# Fitting an antibody to a YcxB-like domain

How does a binder cover a greasy patch while satisfying the polar groups around it? This site, on the YcxB-like C-terminal domain-containing protein of Agarivorans albus, is built mostly from strands, where aromatic rings and leucines mingle with lysines and backbone groups that need water or a hydrogen-bonding partner.

Target sequence: MGKPEATLELESYRFRVASGAGSSEIEWSLIKQVWKFDGLWLLFFSAGEFMTLPTENISGENLEFILTRLEEVGAKVV

Starting antibody Fv: VH: EVKLLESGGGLVQPGGSLKLSCAASGFTFSEYFMNWVRQAPGKGLEWIGEIFYDPPVINYTPSLKDKFIISRDNAKNTLYLQMIKVRSEDTALYYCVRLENMEIQLDSWGQGTLVTVSA VL: QAVVTQESALTTSPGETVTLTCRSSTGAVTKGHYPNWVQEKPDHLFTGLIGGDNNRVPGVPARFSGSLIGDKAALTITGAQTEDEAIYFCALIYDGKAVFGGGTKLTVL

The predicted pose of the binder on its target:
């Protein structure tokens, strides 16, 4: 593989994203909305502040887990 | 204070192409989803598509995705619509529309630019 | 693709309360559809009124309110005024897209 490895770990209250550049732990409650584009979700913390989530390698079960957590914390799902 | 000004409309022959522009001001352009919406004579509104961020994250009405290319230049505060191989049914007013994404509101509309497809 | 349907025309009088509705061919309109309401006045002047969680766009008069009634989105004008004579479009915003209704012509006599 010609690019750094990235990992996504899903937990009840947060998720972890790790790559060669570093890692972050993000509580579900910090995400105010998600926009679901084909193959890519945008997770917004505020206007103009977001992260991207490539979805092509994430199982449907894990995507449902993510959406369930976001809905539970009151995030808007578009 | 928010202003959206479309331009580039005019007369075009079937099979031709045309690029529309929308100049935006009064807000931080890069932070907003931008949309194109059209209204054919005597018809309602048809959503063409949306774009966020550059490089673009774009979604189109499925039946229109081969007819249009949406792009934006955040440094110039400008939204674009490239029309490809136009047909008579593409005659319409074309509107630039801002979506305030945190409230999910189509809150600001331009005055539209008229595209007329005529032989 | 969903078809979003609105009344083609409604008539009211100044001071009356009138409700416009918006339904989807695919099922109930829910809060996850983030109904938007947009006003068109002559000549093709569009103004956003309501969106998201049925919140008014800043500057929109308080007589305009949005709600969910049964399986439909609704726009209620409480105490209609003559300047409210316009065409009103709803739009449903979900799955990264927007779908507009056909519009309701409101006449205020």

Binder residues are marked VH or VL and numbered sequentially along each chain. All structures and outcomes here are model predictions, not experimental measurements. Each design is made from, and compared with, the current lead, initially the starting Fv.

## 1. VH E31→I

Q: Does VH E31→I sacrifice binding strength?

A: No, predicted strength is preserved. This CDR-H1 glutamate has no steady partner, whereas isoleucine rests against target loop residues A47 and G48. VH P55 also reaches target F50 and T52. These additions bring no clear benefit, and the current lead stands.

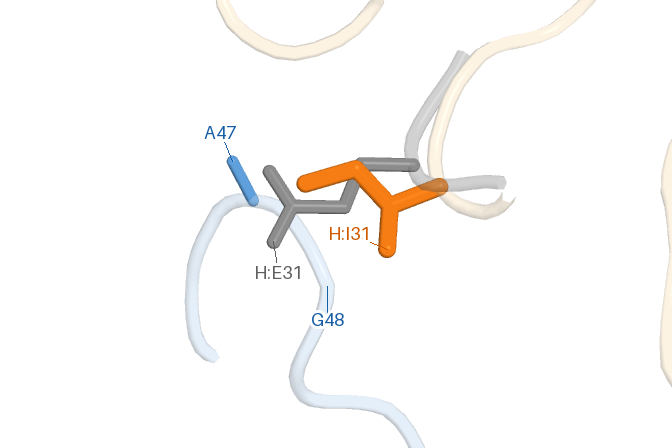
VH E31→I beside target A47 and G48, with the old side chain gray, the new one orange and the target blue. In every panel, a dashed line is a polar contact in that particular model; only those that persist from model to model count as bonds in the text.

## 2. VH F33→W + E50→M

Q: In what direction, if any, would VH F33→W + E50→M move binding?

A: Predicted binding stays put. In CDR-H1, tryptophan keeps phenylalanine's contacts with target W35, F37 and F44 and adds L42. In CDR-H2, methionine lies against target W35, where glutamate met F37. The pair offers more nonpolar surface without a net gain, so neither replacement is kept.

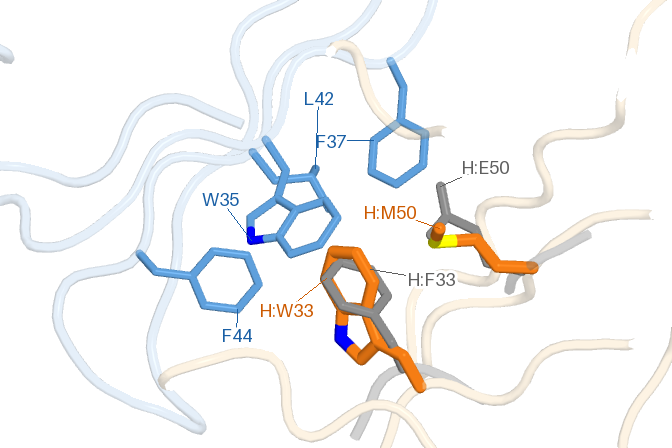
VH F33→W + E50→M with target W35, F37, L42 and F44.

## 3. VH F33→Y + L99→F

Q: Does VH F33→Y + L99→F compromise recognition of the target?

A: Yes, predicted recognition suffers badly. VH F33 and VH L99, in CDR-H3, both lean on target W35, and enlarging them together may crowd it. The variant cannot be placed reliably, however, so its contacts are unknown and neither replacement can be blamed alone. Both are discarded.

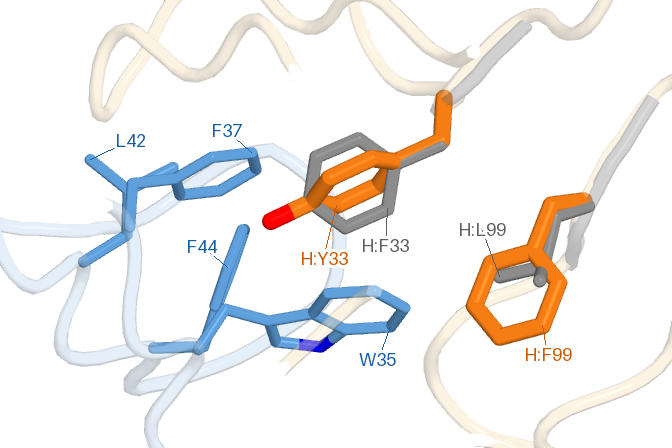
VH F33→Y + L99→F overlaid on the earlier design's pose, with target W35, F37, L42 and F44.

## 4. VH F33→L

Q: Does VH F33→L cost binding strength?

A: No, predicted strength improves, and this becomes the current lead. Leucine retains target W35 and F37 but gives up F44, which VH N101 now touches. VH M102 gains a backbone hydrogen bond to target K76. Perhaps the smaller side chain lets CDR-H3 settle more comfortably in this setting.

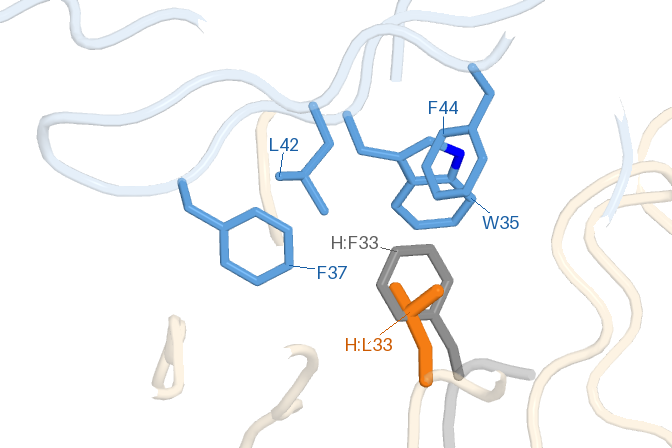
VH F33→L with target W35, F37, L42 and F44.

## 5. VH M102→W

Q: Which way, if at all, would VH M102→W move binding?

A: Upward, by prediction, so tryptophan joins the current lead. Like methionine, this CDR-H3 residue touches target K32, Q33, S46 and A47 and makes a backbone hydrogen bond to Q33. It adds target F44 but drops the bond to K76, while VH N101 loses F44 and a hydrogen bond to Q33. A broad, rigid ring plausibly covers this shelf well enough to outweigh the losses.

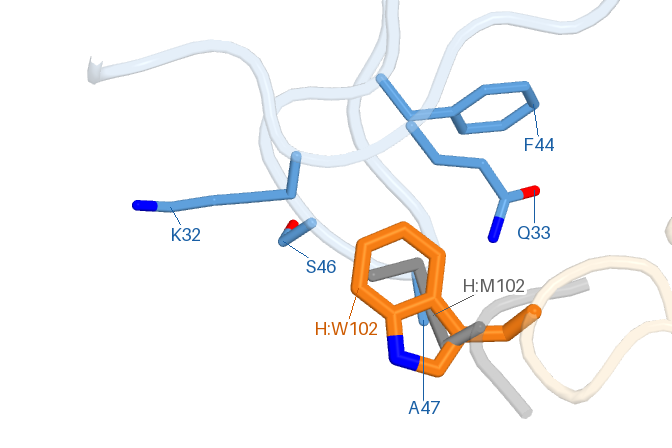
VH M102→W with target K32, Q33, F44, S46 and A47.

## 6. VH Y53→G

Q: Does VH Y53→G compromise recognition?

A: No, computed recognition is essentially unaffected. Glycine removes the CDR-H2 ring that lies against target F50, and contacts from VH F52 to target F37 and VH P55 to target T52 also fade. The tyrosine appears dispensable, but the current lead is unchanged.

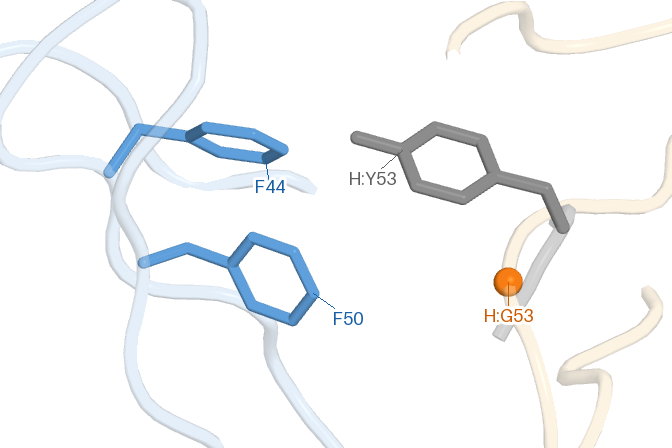
VH Y53→G near target F44 and F50.

## 7. VH E50→Y + VL Y34→W

Q: Does VH E50→Y + VL Y34→W sacrifice binding strength?

A: No, modelled strength rises, and both replacements enter the current lead. VH Y50 touches target W35 as well as F37, the glutamate's only partner. In CDR-L1, VL W34 keeps the packing against target K76 and the hydrogen bond to the V77 backbone, but loses V78. Trading a charge for a ring beside two aromatics is an appealing explanation, though this design cannot apportion credit.

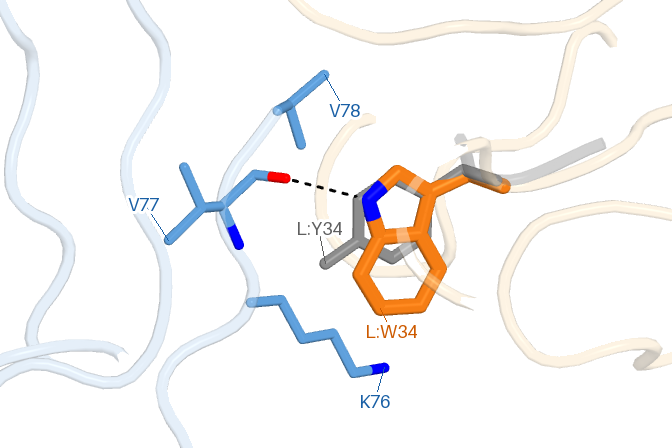
The VL Y34→W replacement with target K76, V77 and V78.

## 8. VH L33→F + VL W34→Y

Q: In what direction would VH L33→F + VL W34→Y move binding?

A: In neither, according to the prediction. VH L33 now touches only target W35, and phenylalanine adds F37. VL Y34 holds target K76 but loses the V77 backbone bond, and VH N59 loses its bond to the target D38 backbone. Restoring both starting residues does no evident harm, hinting that VH Y50 matters and that leucine's advantage depends on its surroundings. The current lead stays.

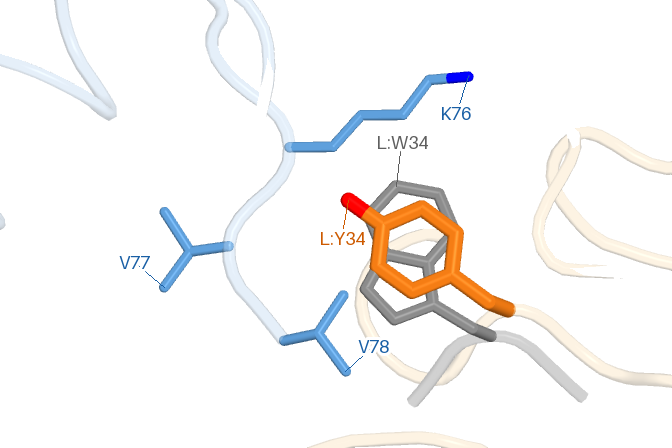
The VL W34→Y replacement with target K76, V77 and V78.

## 9. VH N101→Y

Q: Does VH N101→Y impair recognition of the target?

A: No, expected recognition is about the same. Both residues touch target W35 from CDR-H3. Tyrosine adds target F44 and exchanges asparagine's backbone bond to Q33 for a hydrogen bond to the G48 backbone. The trade seems even, and asparagine remains.

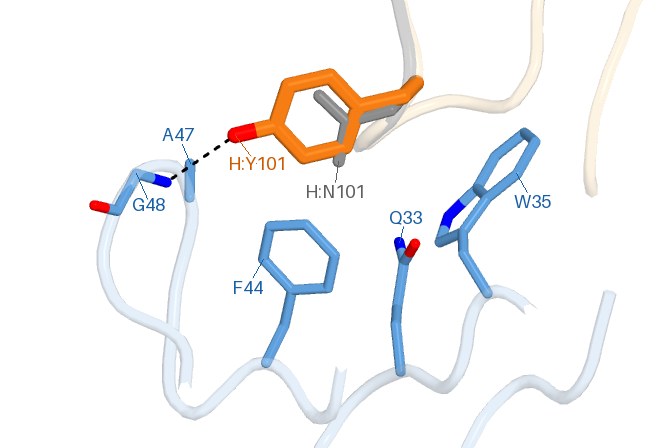
VH N101→Y with target Q33, W35, F44, A47 and G48.

## 10. VH Y50→F

Q: Does VH Y50→F give up binding strength?

A: No, predicted strength holds. Phenylalanine meets target W35 and F37 just as tyrosine does, and VH L33 regains target F37. The hydroxyl therefore seems to contribute little, leaving the ring as the useful part. The current lead keeps tyrosine.

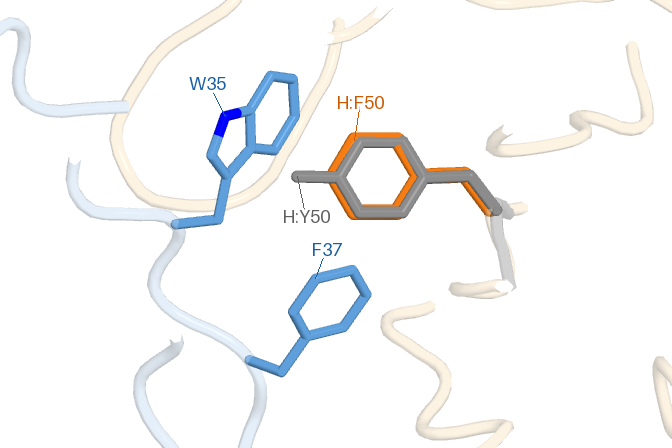
VH Y50→F with target W35 and F37.

## 11. VH Y53→P

Q: Where would VH Y53→P move binding?

A: Nowhere appreciable in the model. Proline loses tyrosine's contact with target F50, which VH P55 picks up. Flexible glycine and rigid proline are both tolerated, suggesting that this position is undemanding. The replacement is not carried forward.

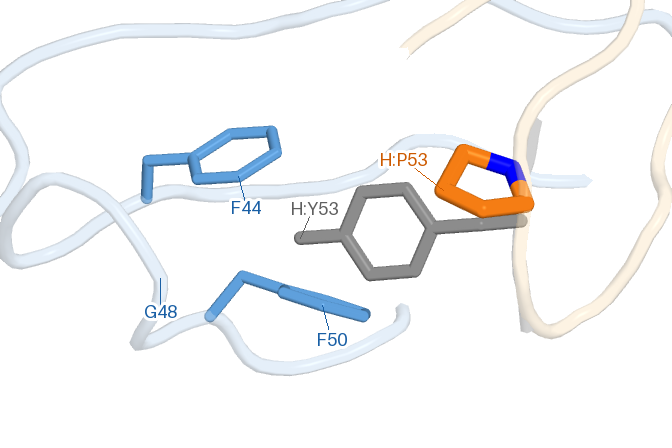
VH Y53→P near target F44, G48 and F50.

## 12. VH Y50→R

Q: Does VH Y50→R compromise recognition?

A: Yes, predicted recognition falls sharply, and the replacement is rejected. Arginine keeps target F37 and hydrogen-bonds to the K36 backbone, but abandons W35. VH F52 also loses target F44. The new bond probably cannot repay the loss of a ring and the cost of drawing a charge out of water into an aromatic patch.

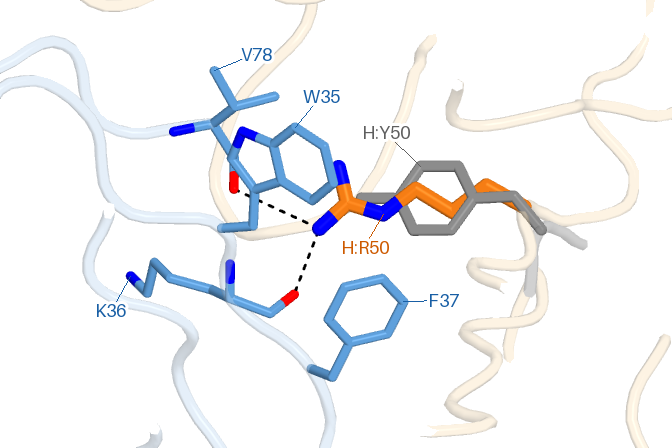
VH Y50→R with target W35, K36, F37 and V78.

## 13. VH D54→G + VL W34→Y

Q: Does VH D54→G + VL W34→Y sacrifice binding strength?

A: No, computed strength is maintained. The CDR-H2 aspartate only grazes target F50, and glycine makes no lasting contact. VL Y34 keeps target K76 and takes over V78 from VH I104, but lacks the V77 backbone bond. Again tyrosine looks adequate at VL 34, although it is not tested alone. Neither replacement is adopted.

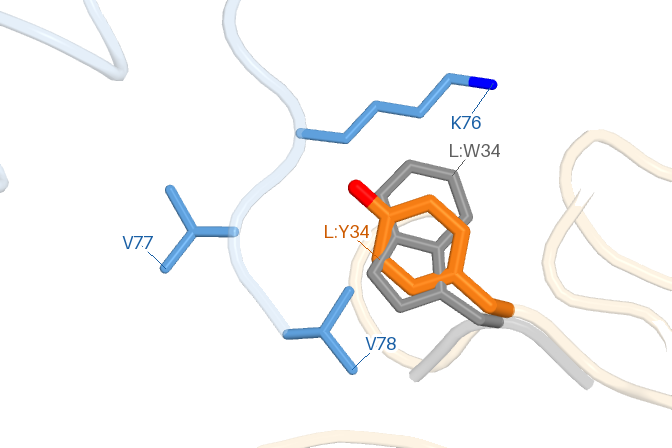
The VL W34→Y replacement beside target K76, V77 and V78.

## 14. VH P55→I

Q: In what direction, if any, would VH P55→I move binding?

A: Predicted binding stays level. This CDR-H2 proline brushes target L40 and T52, and isoleucine brushes those plus L42, while VH D54 settles against target F50. Such glancing contacts probably bury too little surface to matter. The current lead stands.

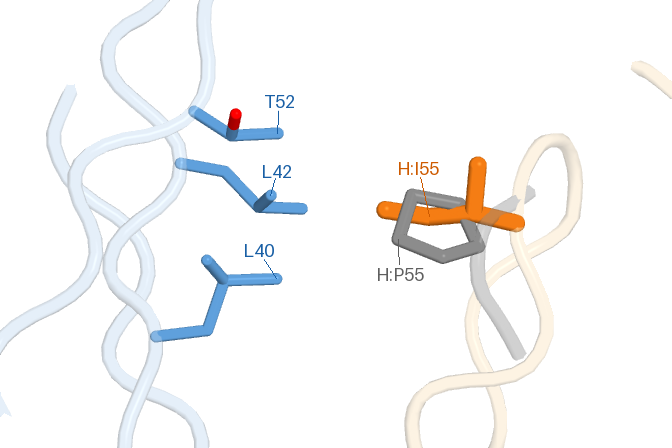
VH P55→I with target L40, L42 and T52.

## 15. VH L33→V + Y50→D

Q: Does VH L33→V + Y50→D compromise recognition of the target?

A: Yes, modelled recognition is far poorer, and the pair is dropped. Valine no longer reaches target W35, while aspartate loses W35 and scarcely meets F37. VH I104 also leaves target W35, and its new contact with target K76 brings no rescue. Shortening both side chains likely leaves the aromatics poorly covered and beside a charge, though the two effects cannot be separated.

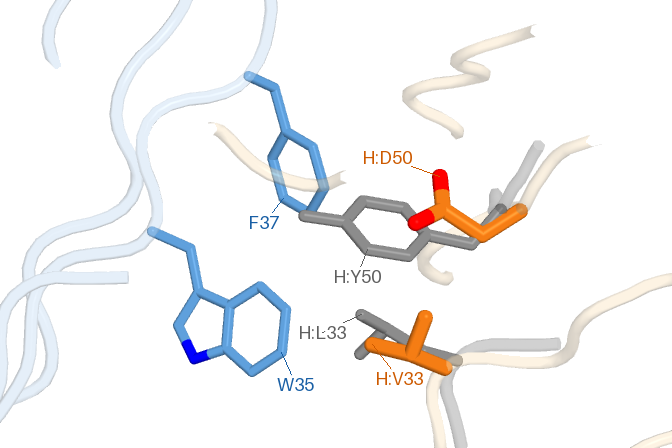
VH L33→V + Y50→D with target W35 and F37.

## What this target wants

Design 7 is the best overall, carrying VH F33→L + E50→Y + M102→W + VL Y34→W. Its interface is modelled with confidence, and it is predicted to bind far better than the starting Fv.

Final sequence: VH: EVKLLESGGGLVQPGGSLKLSCAASGFTFSEYLMNWVRQAPGKGLEWIGYIFYDPPVINYTPSLKDKFIISRDNAKNTLYLQMIKVRSEDTALYYCVRLENWEIQLDSWGQGTLVTVSA VL: QAVVTQESALTTSPGETVTLTCRSSTGAVTKGHWPNWVQEKPDHLFTGLIGGDNNRVPGVPARFSGSLIGDKAALTITGAQTEDEAIYFCALIYDGKAVFGGGTKLTVL

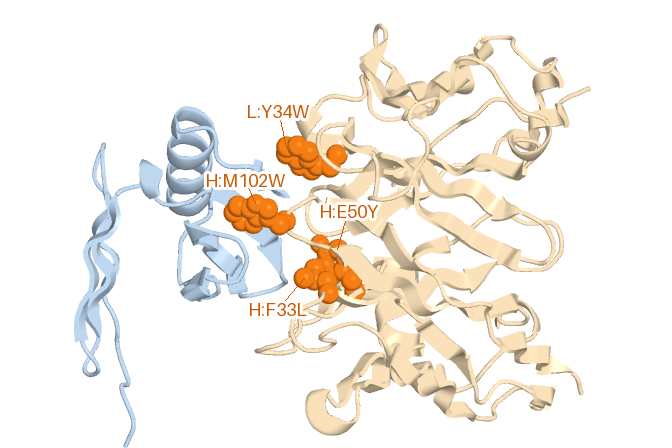
The final complex, with the target pale blue, the binder pale orange and side chains that differ from the start as orange spheres.

The predictions favor close nonpolar cover for target W35 and F37. That means a ring at VH 50, either tyrosine or phenylalanine, and leucine at VH 33, where phenylalanine is also tolerated alongside VH Y50 and VL Y34. VH L99 and I104 add to the packing on target W35. They also favor tryptophan at VH 102, spanning target K32, Q33, F44, S46 and A47.

Around this core, VH F52 covers target F37, L42, F44 and F50, VH N59 bonds to the target backbone, and VL D95 forms a salt bridge with target K36, though none of these three is varied. Either tryptophan or tyrosine at VL 34 appears to suit target K76. VH 31, 53, 54, 55 and 101 accept the replacements tried without predicted gain.

The predictions argue against a charge at VH 50, against shortening VH 33 and 50 together, and against enlarging VH 33 and 99 together. Extra contacts alone are no guarantee of better predicted binding.